Walking Through Antibody Fv Designs Against Bacterial uL24

The surface of bacterial uL24, a protein of the large ribosomal subunit, that this binder covered was mostly strand, and it was rich in positive charge. K7, K8, K25, R28 and K106 lay in or beside it, with greasy ground between them at I11, V27, L37, L62 and P63, and an acidic residue, D39, at one side. The binder was an antibody Fv, made of a VH and a VL domain, and residues are numbered sequentially along each chain.

Target, uL24: MSNMKLKKGDIVMVIAGKEKGKTAKIVRVLRDENRVLLDGLNLVKRHRRADRQGKKGQIVDLPQPLHASNVMIVDPKSGKPSRIKITRGKDGARERVAVKSGEKIK

Starting design, VH then VL: VH: QVQLVQSGAEVKKPGSSVKVSCKASGYTFTDYYMNWVRQAPGQGLEWMGRVDAKNGETDYAEKFKKRVTITADKSTSTAYMELSSLRSEDTAVYYCARESYYNLGLDYWGQGTLVTVSS VL: EIVLTQSPDFQSVTPKEKVTITCSANSAVFSVYWYQQKPDQSPKLWVHGTNRLASGVPSRFSGSGSGTDFTLTINSLEAEDAATYYCHHNGSDDATFGGGTKVEIK

Structure prediction before any mutation:
């Protein structure tokens, strides 16, 4: 929990495992598990149950969570993986910056 | 089955406020962000903001930031959008739309609520 | 602020012909989403993650692009495809829509 600096919408690179080197957008942060869901990566096929809204049962690709230690933020300036540093803005709000470039992660 | 059911059409005078509700059913309300999107007659879609149904955190479009308040009531699985200081340009259909847990697309939409602002 | 510019605003196309809709961002975005809207209806998610079709979308649709330039293609237009199409950016603290492209059957 206290080490999670990632948030929904961040662009990250996978740094370990079979998806290593690929980039993706975080679609969900699972803070209690220190895990993230990535759009389009780490997919498994699942049977989605039919419902009465007209969505029939079908096979869909669903992302499986990855531990946060297996990803790093992509530095918006360099495009390379970077650590995140927390700073305080002029209004006292938390700001996240890429350590390598000092660029704000928005 | 996922449903988003919005409150009924409203006619408002300039300078007043409107609060549109969006009742969600068929899914775990707190797992999803709820977005609000409007569409003026004959015009395109315009994103207004969103709320995290779990913790109440919001993001607002800069255009609306000073006039919009978006909230979520976990106990009733209902999201709200309130727009103040109404002008005739605010005449539009207002939609709530659920943000997909798995891909962030707006995968289910309410039926829309027409808000008409006229003097 | 990200601005998405769609082109063309309108096209009238002979059945079975190819439709190409473009979405250009004023600065790079990681991915876009596409929505289909028919008159007097709510929009429907059509494509997510730039190139992944939503459930139930016919395979004649495809999405592509990266950086600032994205495309939705209908490779053989059917009558039921007459609609307005919107691109959408969903970022970590903002979102925006393109202005829309209306497609009609000639």
């Amino acid at each position: 929990m206290s080490n999670m600096k990632l948030k929904k919408g961040d662009i990250v690179m996978v740094i370990a495992g079979k998806e290593k080197g690929k980039t993706a957008k975080i679609v969900r942060v699972l803070r209690d598990e220190n895990r993230v869901l990535l759009d389009g990566l780490n997919l498994v096929k699942r049977h989605r149950r039919a419902d009465r809204q007209g969505k029939k049962g079908q096979i869909v690709d669903l992302p499986q969570p990855l531990h946060a230690s297996n990803v790093m933020i992509v530095d918006p300036k360099s495009g390379k993986p970077s650590r995140i540093k927390i700073t305080r803005g002029k209004d006292g709000a938390r700001e996240r910056v890429a350590v390598k470039s000092g660029e704000k992660i928005k | 089955q996922v449903q988003l059911v919005q409150s009924g059409a409203e006619v408002k005078k300039p300078g007043s406020s409107v609060k549109v509700s969006c009742k969600a059913s068929g899914y775990t309300f707190t797992d999803y962000y709820m977005n609000w999107v409007r569409q003026a007659p004959g015009q395109g879609l315009e994103w207004m903001g969103r709320v995290d149904a779990k913790n109440g955190e919001t993001d607002y479009a800069e255009k609306f930031k000073k006039r919009v308040t978006i909230t979520a009531d976990k106990s009733t699985s209902t999201a709200y959008m309130e727009l103040s200081s109404l002008r005739s340009e605010d005449t539009a259909v207002y939609y709530c739309a659920r943000e997909s847990y798995y891909n962030l697309g707006l995968d289910y939409w309410g039926q829309g609520t027409l808000v008409t602002v006229s003097s | 602020e990200i601005v998405l510019t769609q082109s063309p605003d309108f096209q009238s196309v002979t059945p079975k012909e190819k439709v190409t809709i473009t979405c250009s961002a004023n600065s790079a975005v990681f991915s876009v989403y596409w929505y289909q809207q028919k008159p007097d209806q709510s929009p429907k998610l059509w494509v997510h993650g730039t190139n992944r079709l939503a459930s139930g979308v016919p395979s004649r649709f495809s999405g592509s692009g990266s950086g600032t330039d994205f495309t939705l293609t209908i490779n053989s237009l059917e009558a039921e495809d007459a609609a307005t199409y919107y691109c959408h950016h969903n970022g970590s603290d903002d979102a925006t829509f393109g202005g829309g492209t209306k497609v009609e059957i000639k």

In the starting design, VH E99 formed a salt bridge with target K8, while VH Y33 and L104 packed nearby. VH Y101 lay on R28 and L37, and VH Y102 on L62 and P63. From the VL side, F30 packed on I11, T23, A24 and K25, and R52 paired with D39. Every structure here, and every verdict on binding, came from computation; nothing was measured in a laboratory. Each design was compared with the template, the best design so far.

The first design carried VH Y101T + VH Y108F + VL R52W, and its predicted binding trailed that of the template by a wide margin. The template stayed. Y101 in CDR-H3 had packed on R28 and L37, R52 in CDR-L2 had bridged to D39, and Y108 had no steady contact. The model settled on no reliable placement for the variant, so its new contacts can't be read. One plausible reason is that tryptophan lacks the charge that R52 offered D39, but the three mutations were not separated.

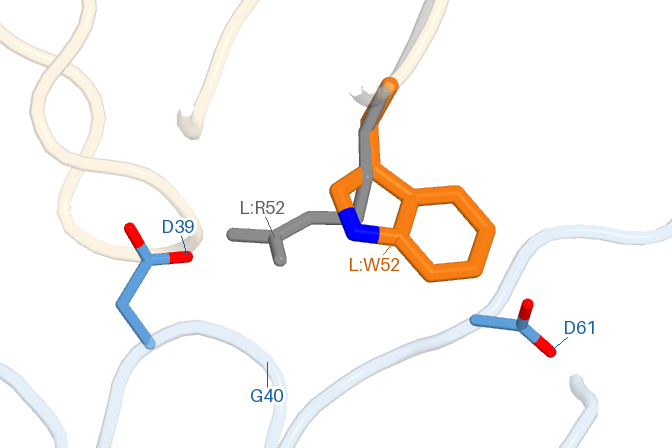
VL R52W, laid onto the earlier design's pose, near target residues D39, G40 and D61, with the old side chain gray, the new one orange and the target blue. The close-ups each come from a single predicted structure, whose polar contacts are dashed; the text counts only contacts that most of the models share.

VH Y101F + VH N103A + VL Y33G came next, and together they likely disfavored complex formation strongly, so the template was kept. Y101 again lost only its hydroxyl, N103 had made slight contact with V27 and D39, and Y33 in CDR-L1 had lightly touched K25 and D39. Again no dependable pose emerged. All three mutations removed side-chain atoms, which may have thinned the interface, though no single one can be blamed.

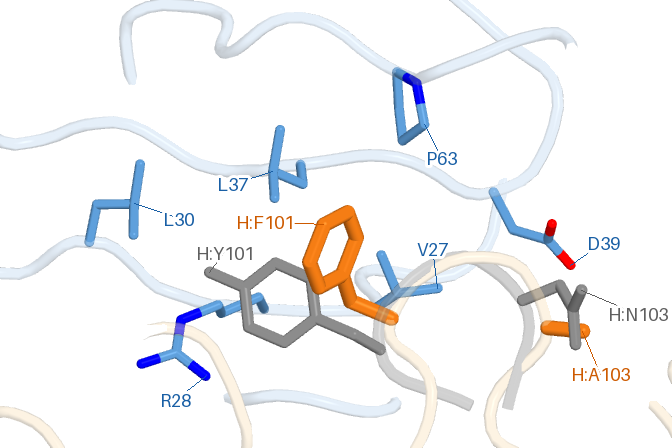
VH Y101F and VH N103A near target residues V27, R28, L30, L37, D39 and P63.

The next design combined VH Y33I + VH Y108T + VL F30V, and it was probably much looser than the template, which remained in place. Y33 in CDR-H1 had packed on K8, and F30 in CDR-L1 had covered I11, T23, A24 and K25. The variant's placement was too uncertain to show what replaced those contacts. Valine is smaller than phenylalanine and not aromatic, so poorer cover at position 30 is a reasonable suspicion.

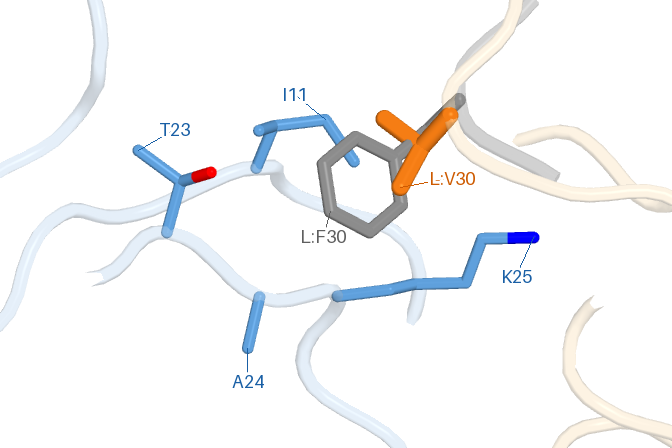
VL F30V, laid onto the earlier design's pose, near target residues I11, T23, A24 and K25.

VL F30I was then tested alone. With it, the binder was predicted to hold on to the target far more loosely than the template did, and the template was unchanged. Here the large loss belonged to one mutation. Isoleucine is greasy but has no aromatic ring, which suggests that grease alone did not replace what F30 gave against I11, T23, A24 and K25. The model gave no trustworthy pose to confirm this.

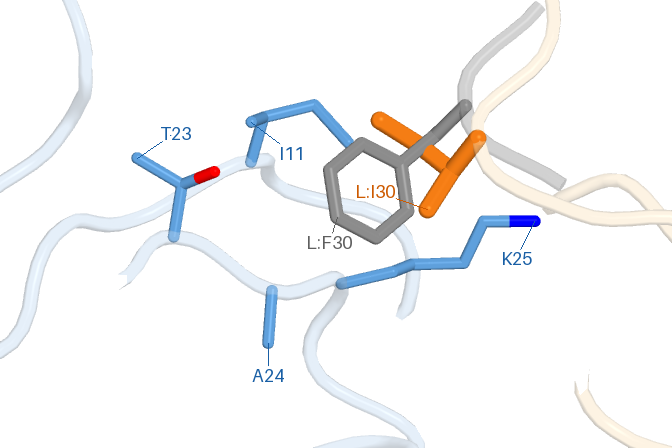
VL F30I near target residues I11, T23, A24 and K25.

The next design held VH L104F + VL S55N + VL S92E. Judged against the template, its predicted hold on the target was far looser, and it was set aside. L104 in CDR-H3 had packed on K8, K25 and V27; S55 in CDR-L2 had hydrogen-bonded to Q58; S92 in CDR-L3 had packed on G9 and hydrogen-bonded to the backbone of K106. Each new side chain was larger than the old one, so crowding may have contributed, but the variant's own contacts could not be resolved.

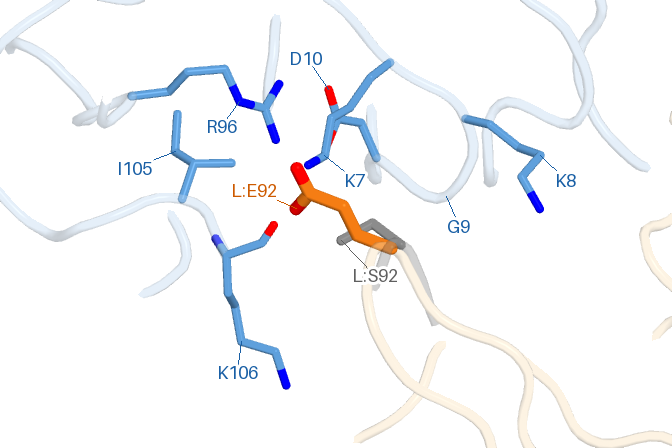
VL S92E, laid onto the earlier design's pose, near target residues K7, K8, G9, D10, R96, I105 and K106.

VL S31W, another single mutation, was thought to leave this binder far less able to bind the target, so the template stood. S31 in CDR-L1 had been a small residue with a hydrogen bond to K25. Tryptophan is much bulkier, and the likeliest explanation is that it did not fit where serine had. With no clear pose for the variant, that remains an inference.

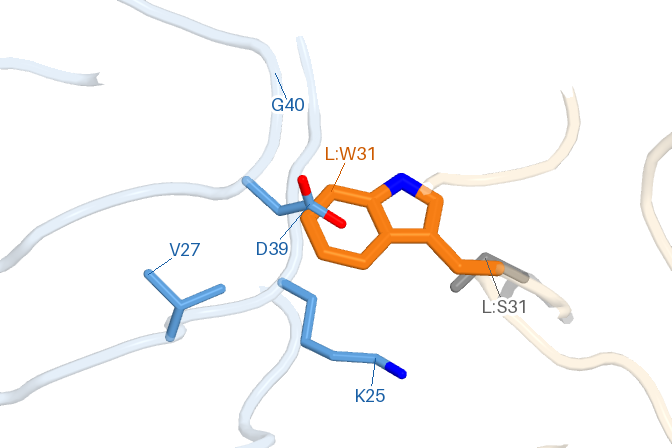
VL S31W, laid onto the earlier design's pose, near target residues K25, V27, D39 and G40.

Binding by the VH Y102V variant was predicted to resemble that of the template, which was retained. Y102 in CDR-H3 had packed on both L62 and P63; V102 kept only P63, and neighboring Y101 lost its packing on L37. Valine is still hydrophobic, which may be why this greasy patch tolerated the smaller side chain.

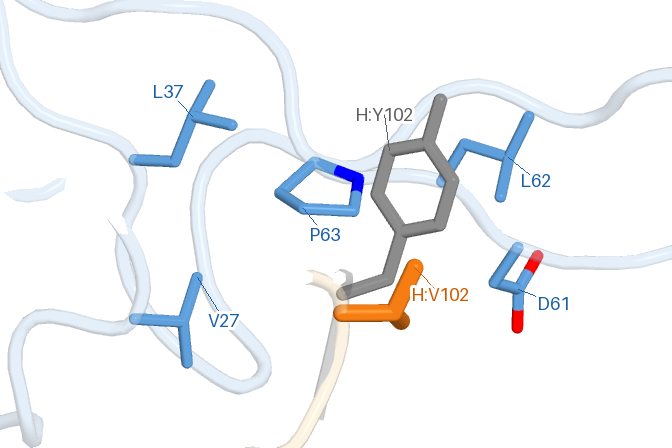
VH Y102V near target residues V27, L37, D61, L62 and P63.

VL N90Q likely favored complex formation, and this design became the new template. Position 90 is in CDR-L3, and its backbone hydrogen bond to K25 was present before and after. Elsewhere, VL S55 lost its hydrogen bond to Q58. The listed contacts therefore don't explain the predicted gain, although it can be assigned to this one mutation.

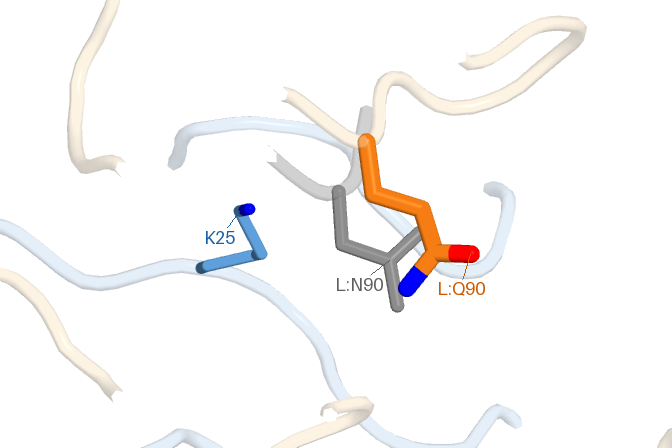
VL N90Q near target residue K25.

On that template came VH Y33E + VH L104E + VL D94E, a design that was probably much looser, so N90Q's design stayed as the template. Y33 had packed on K8, L104 on K8, K25 and V27, and D94 in CDR-L3 had bridged to K106. The model could not place the variant securely. Glutamate might seem welcome among lysines, but at position 104 it also put a charge beside greasy V27, which may have cost more than it gave.

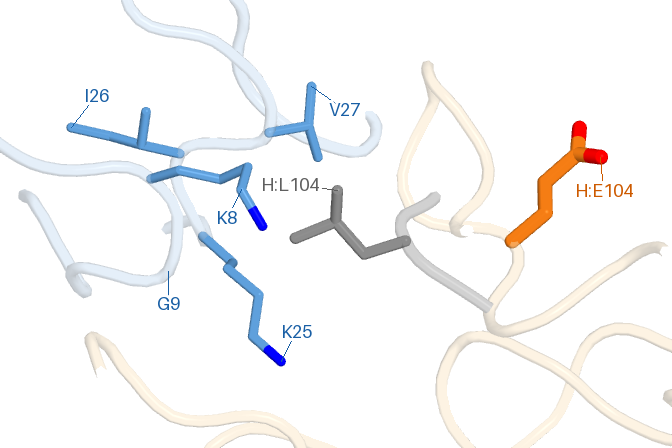
VH L104E, laid onto the earlier design's pose, near target residues K8, G9, K25, I26 and V27.

After VH Y101F + VH N103Y + VL R52K, the binder was predicted to hold on more loosely than the template did, and it was not carried forward. F101 still packed on R28 and L37, and Y103 touched V27 and D39 as slightly as N103 had. K52, however, had no steady contact where R52 had bridged to D39. VL S92 gained a hydrogen bond to D10. The lost salt bridge is the clearest candidate for the decline, but it was not tested alone.

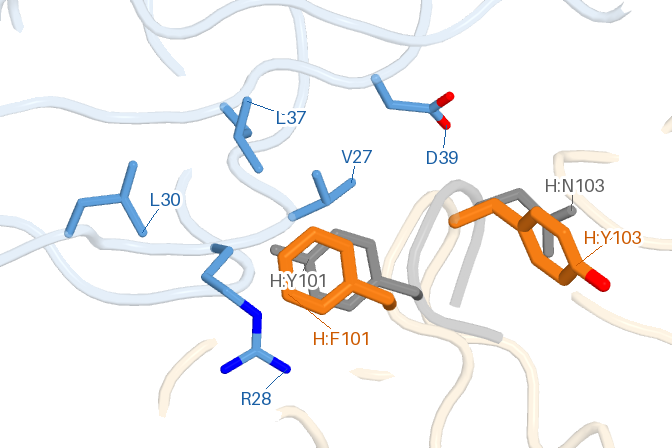
VH Y101F and VH N103Y near target residues V27, R28, L30, L37 and D39.

The next design had VH N55Y + VH L104A + VL Y33D. Judged against the template, its predicted hold was firmer, and it became the new template. N55 in CDR-H2 had no steady contact, whereas Y55 packed on R31 and hydrogen-bonded to D32. A104 kept only V27, and D33 lost a slight touch on K25. VH E57 gained a salt bridge with R31, VL Q90 a hydrogen bond to K8, and VL S92 one to the backbone of D10, while S92 stopped packing on G9. The larger tyrosine probably helped by reaching new ground, but the three mutations share the credit.

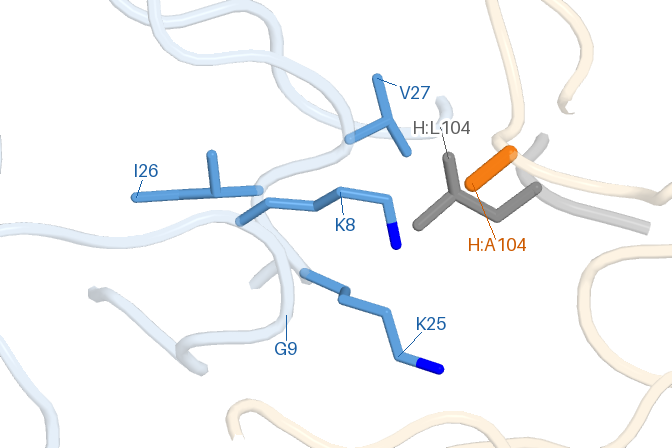
VH L104A near target residues K8, G9, K25, I26 and V27.

VH Y101H + VH Y102N + VL F30I was thought to leave this binder far less able to bind the target, and the template held. H101 kept L37 but lost R28, N102 kept P63 but lost L62, and I30 kept only I11. VL S31, Q90 and S92 also lost hydrogen bonds to K25, K8 and the backbone of D10, though S92 packed on G9 again. Reduced hydrophobic and aromatic cover fits the result, and F30I had already looked costly by itself.

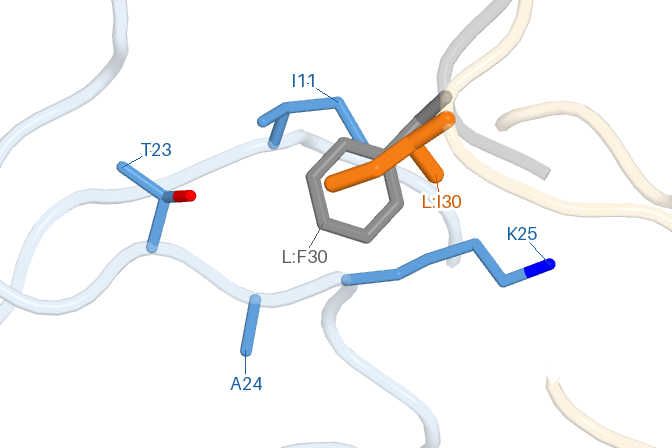
VL F30I near target residues I11, T23, A24 and K25.

Binding by the VH Y102F + VH A104L + VL S92T variant was predicted to trail that of the template by a wide margin, so the template was kept. F102 packed on L62 but no longer on P63, and L104 packed on V27 just as A104 had. T92 packed on K7 and lost S92's hydrogen bonds to D10, and VL D93 lost its salt bridge with K7. Those lost polar contacts may explain the drop, but the mutations can't be untangled.

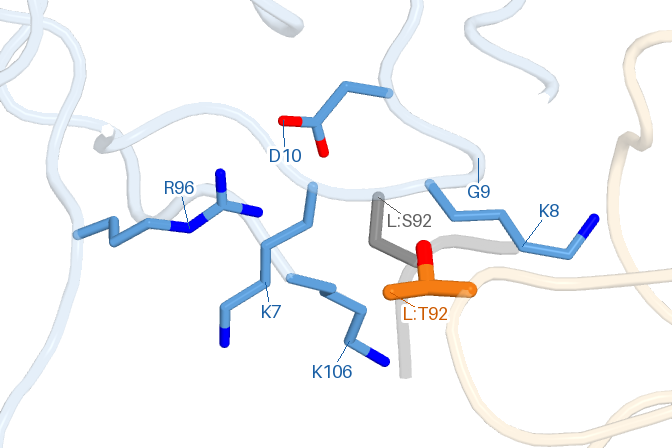
VL S92T near target residues K7, K8, G9, D10, R96 and K106.

VH Y101W likely disfavored complex formation, and the template was unchanged. This was a single mutation, so the predicted loss belongs to it. Yet W101 packed on R28 and L37 exactly as Y101 had, so the contacts don't explain the result.

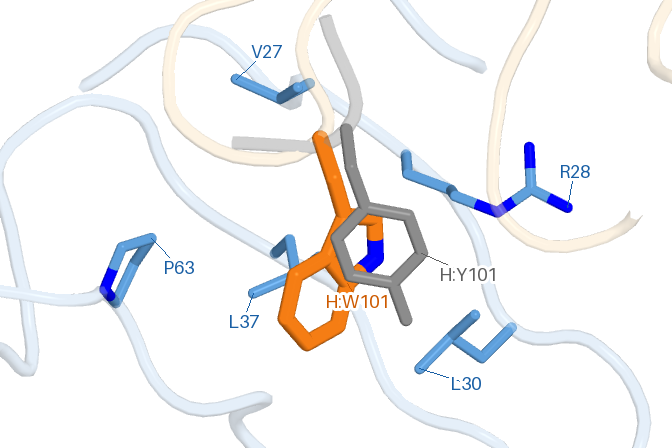
VH Y101W near target residues V27, R28, L30, L37 and P63.

VH Y33F + VL S31K + VL G91L was probably much looser than the template, which stayed. Y33 had packed on K8, S31 had hydrogen-bonded to K25, and G91 in CDR-L3 had lightly touched K8, G9 and K106. No firm pose was found for the variant. Lysine at position 31 would bring positive charge toward positive K25, a likely source of repulsion, although the other two mutations may have mattered as well.

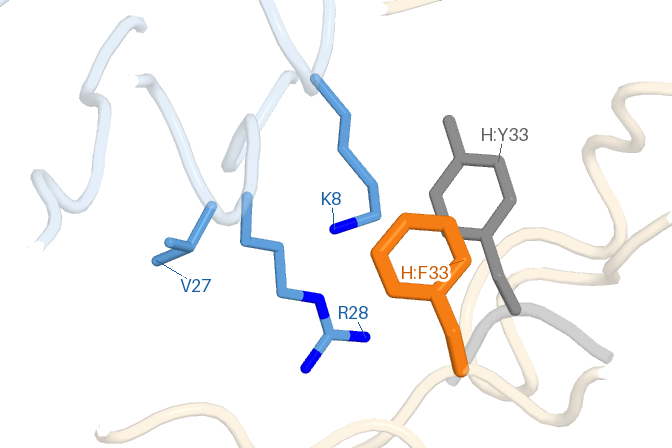
VH Y33F near target residues K8, V27 and R28.

After VL G49Y + VL S92D + VL D93S, the binder was predicted to hold on far more loosely than the template did, and the design was dropped. G49 in CDR-L2 had lightly touched D39, S92 had hydrogen-bonded to D10 and its backbone, and D93 had bridged to K7. The new contacts were unreadable. Serine carries no charge to offer K7, which may account for part of the loss.

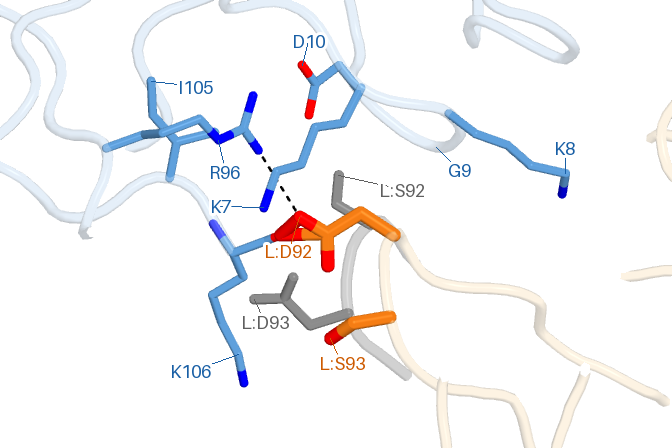
VL S92D and VL D93S, laid onto the earlier design's pose, near target residues K7, K8, G9, D10, R96, I105 and K106.

The last design carried VL D33Y + VL S92T + VL D93E. Judged against the template, its predicted hold was firmer, and it replaced the template. Position 33 had no steady contact before or after. T92 exchanged its hydrogen bonds to D10 for packing on G9, D10 and K106, and E93 bridged to both K7 and K106. S31 lost its hydrogen bond to K25. Glutamate is longer than aspartate, which may have let it serve two lysines, but the gain belongs to the three mutations together.

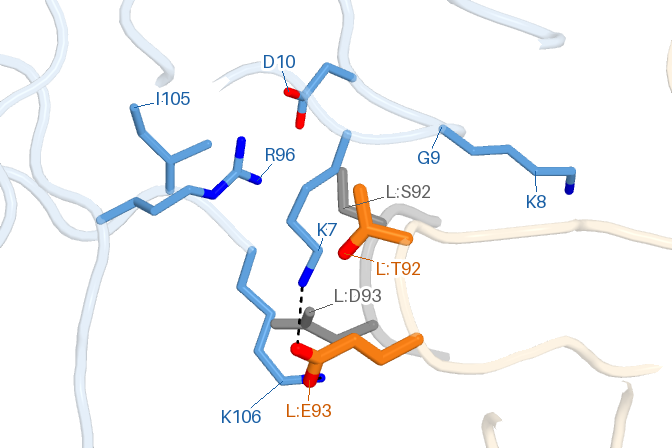
VL S92T and VL D93E near target residues K7, K8, G9, D10, R96, I105 and K106.

That last design was the overall best, predicted to bind far better than the starting design, with moderate confidence in its modelled interface. It differed from the start by VH N55Y + VH L104A and VL N90Q + S92T + D93E.

Final design, VH then VL: VH: QVQLVQSGAEVKKPGSSVKVSCKASGYTFTDYYMNWVRQAPGQGLEWMGRVDAKYGETDYAEKFKKRVTITADKSTSTAYMELSSLRSEDTAVYYCARESYYNAGLDYWGQGTLVTVSS VL: EIVLTQSPDFQSVTPKEKVTITCSANSAVFSVYWYQQKPDQSPKLWVHGTNRLASGVPSRFSGSGSGTDFTLTINSLEAEDAATYYCHHQGTEDATFGGGTKVEIK

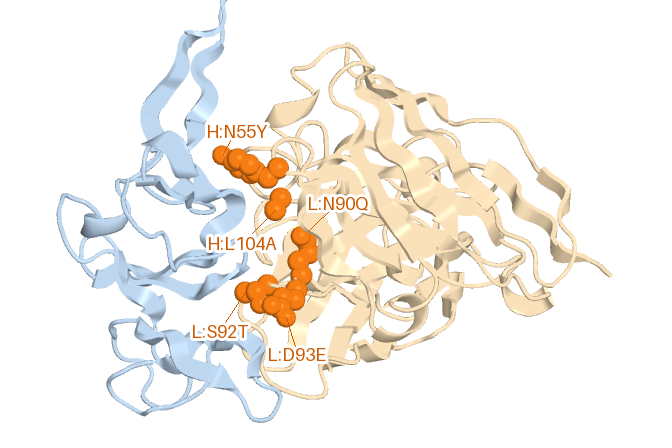
The whole final complex, with the target pale blue, the binder pale orange and the side chains that differ from the start shown as orange spheres.

What this target wants, as far as the predictions show, is aromatic cover on its greasy patches and acids facing its lysines and arginines. The clearest preference was for phenylalanine at VL 30, since isoleucine alone cost a great deal. VL 31 favored a small polar serine over bulky tryptophan, and lysine there appeared only in a losing combination. At VH 101 the predictions favored tyrosine: tryptophan alone was worse, and threonine, phenylalanine and histidine all appeared in losing groups. VH 102 was more forgiving, since valine alone was about neutral. VH 33 was best left as tyrosine, though its replacements were never tested alone.

Among charged positions, an acid at VL 93 suited K7, with glutamate also reaching K106, and VH E99 faced K8 throughout. Arginine at VL 52 looked safer than tryptophan or lysine, with the same doubt about combined mutations. Glutamine at VL 90 was favored on its own evidence. Tyrosine at VH 55 and alanine at VH 104 arrived together in a gain, so their separate worth is unknown. Threonine at VL 92 appeared in both a losing and a winning design, so its value seemed to depend on its neighbors. The things to avoid were trimming the aromatic cover at VL 30, forcing bulk into VL 31, and giving up the acid that faces K7.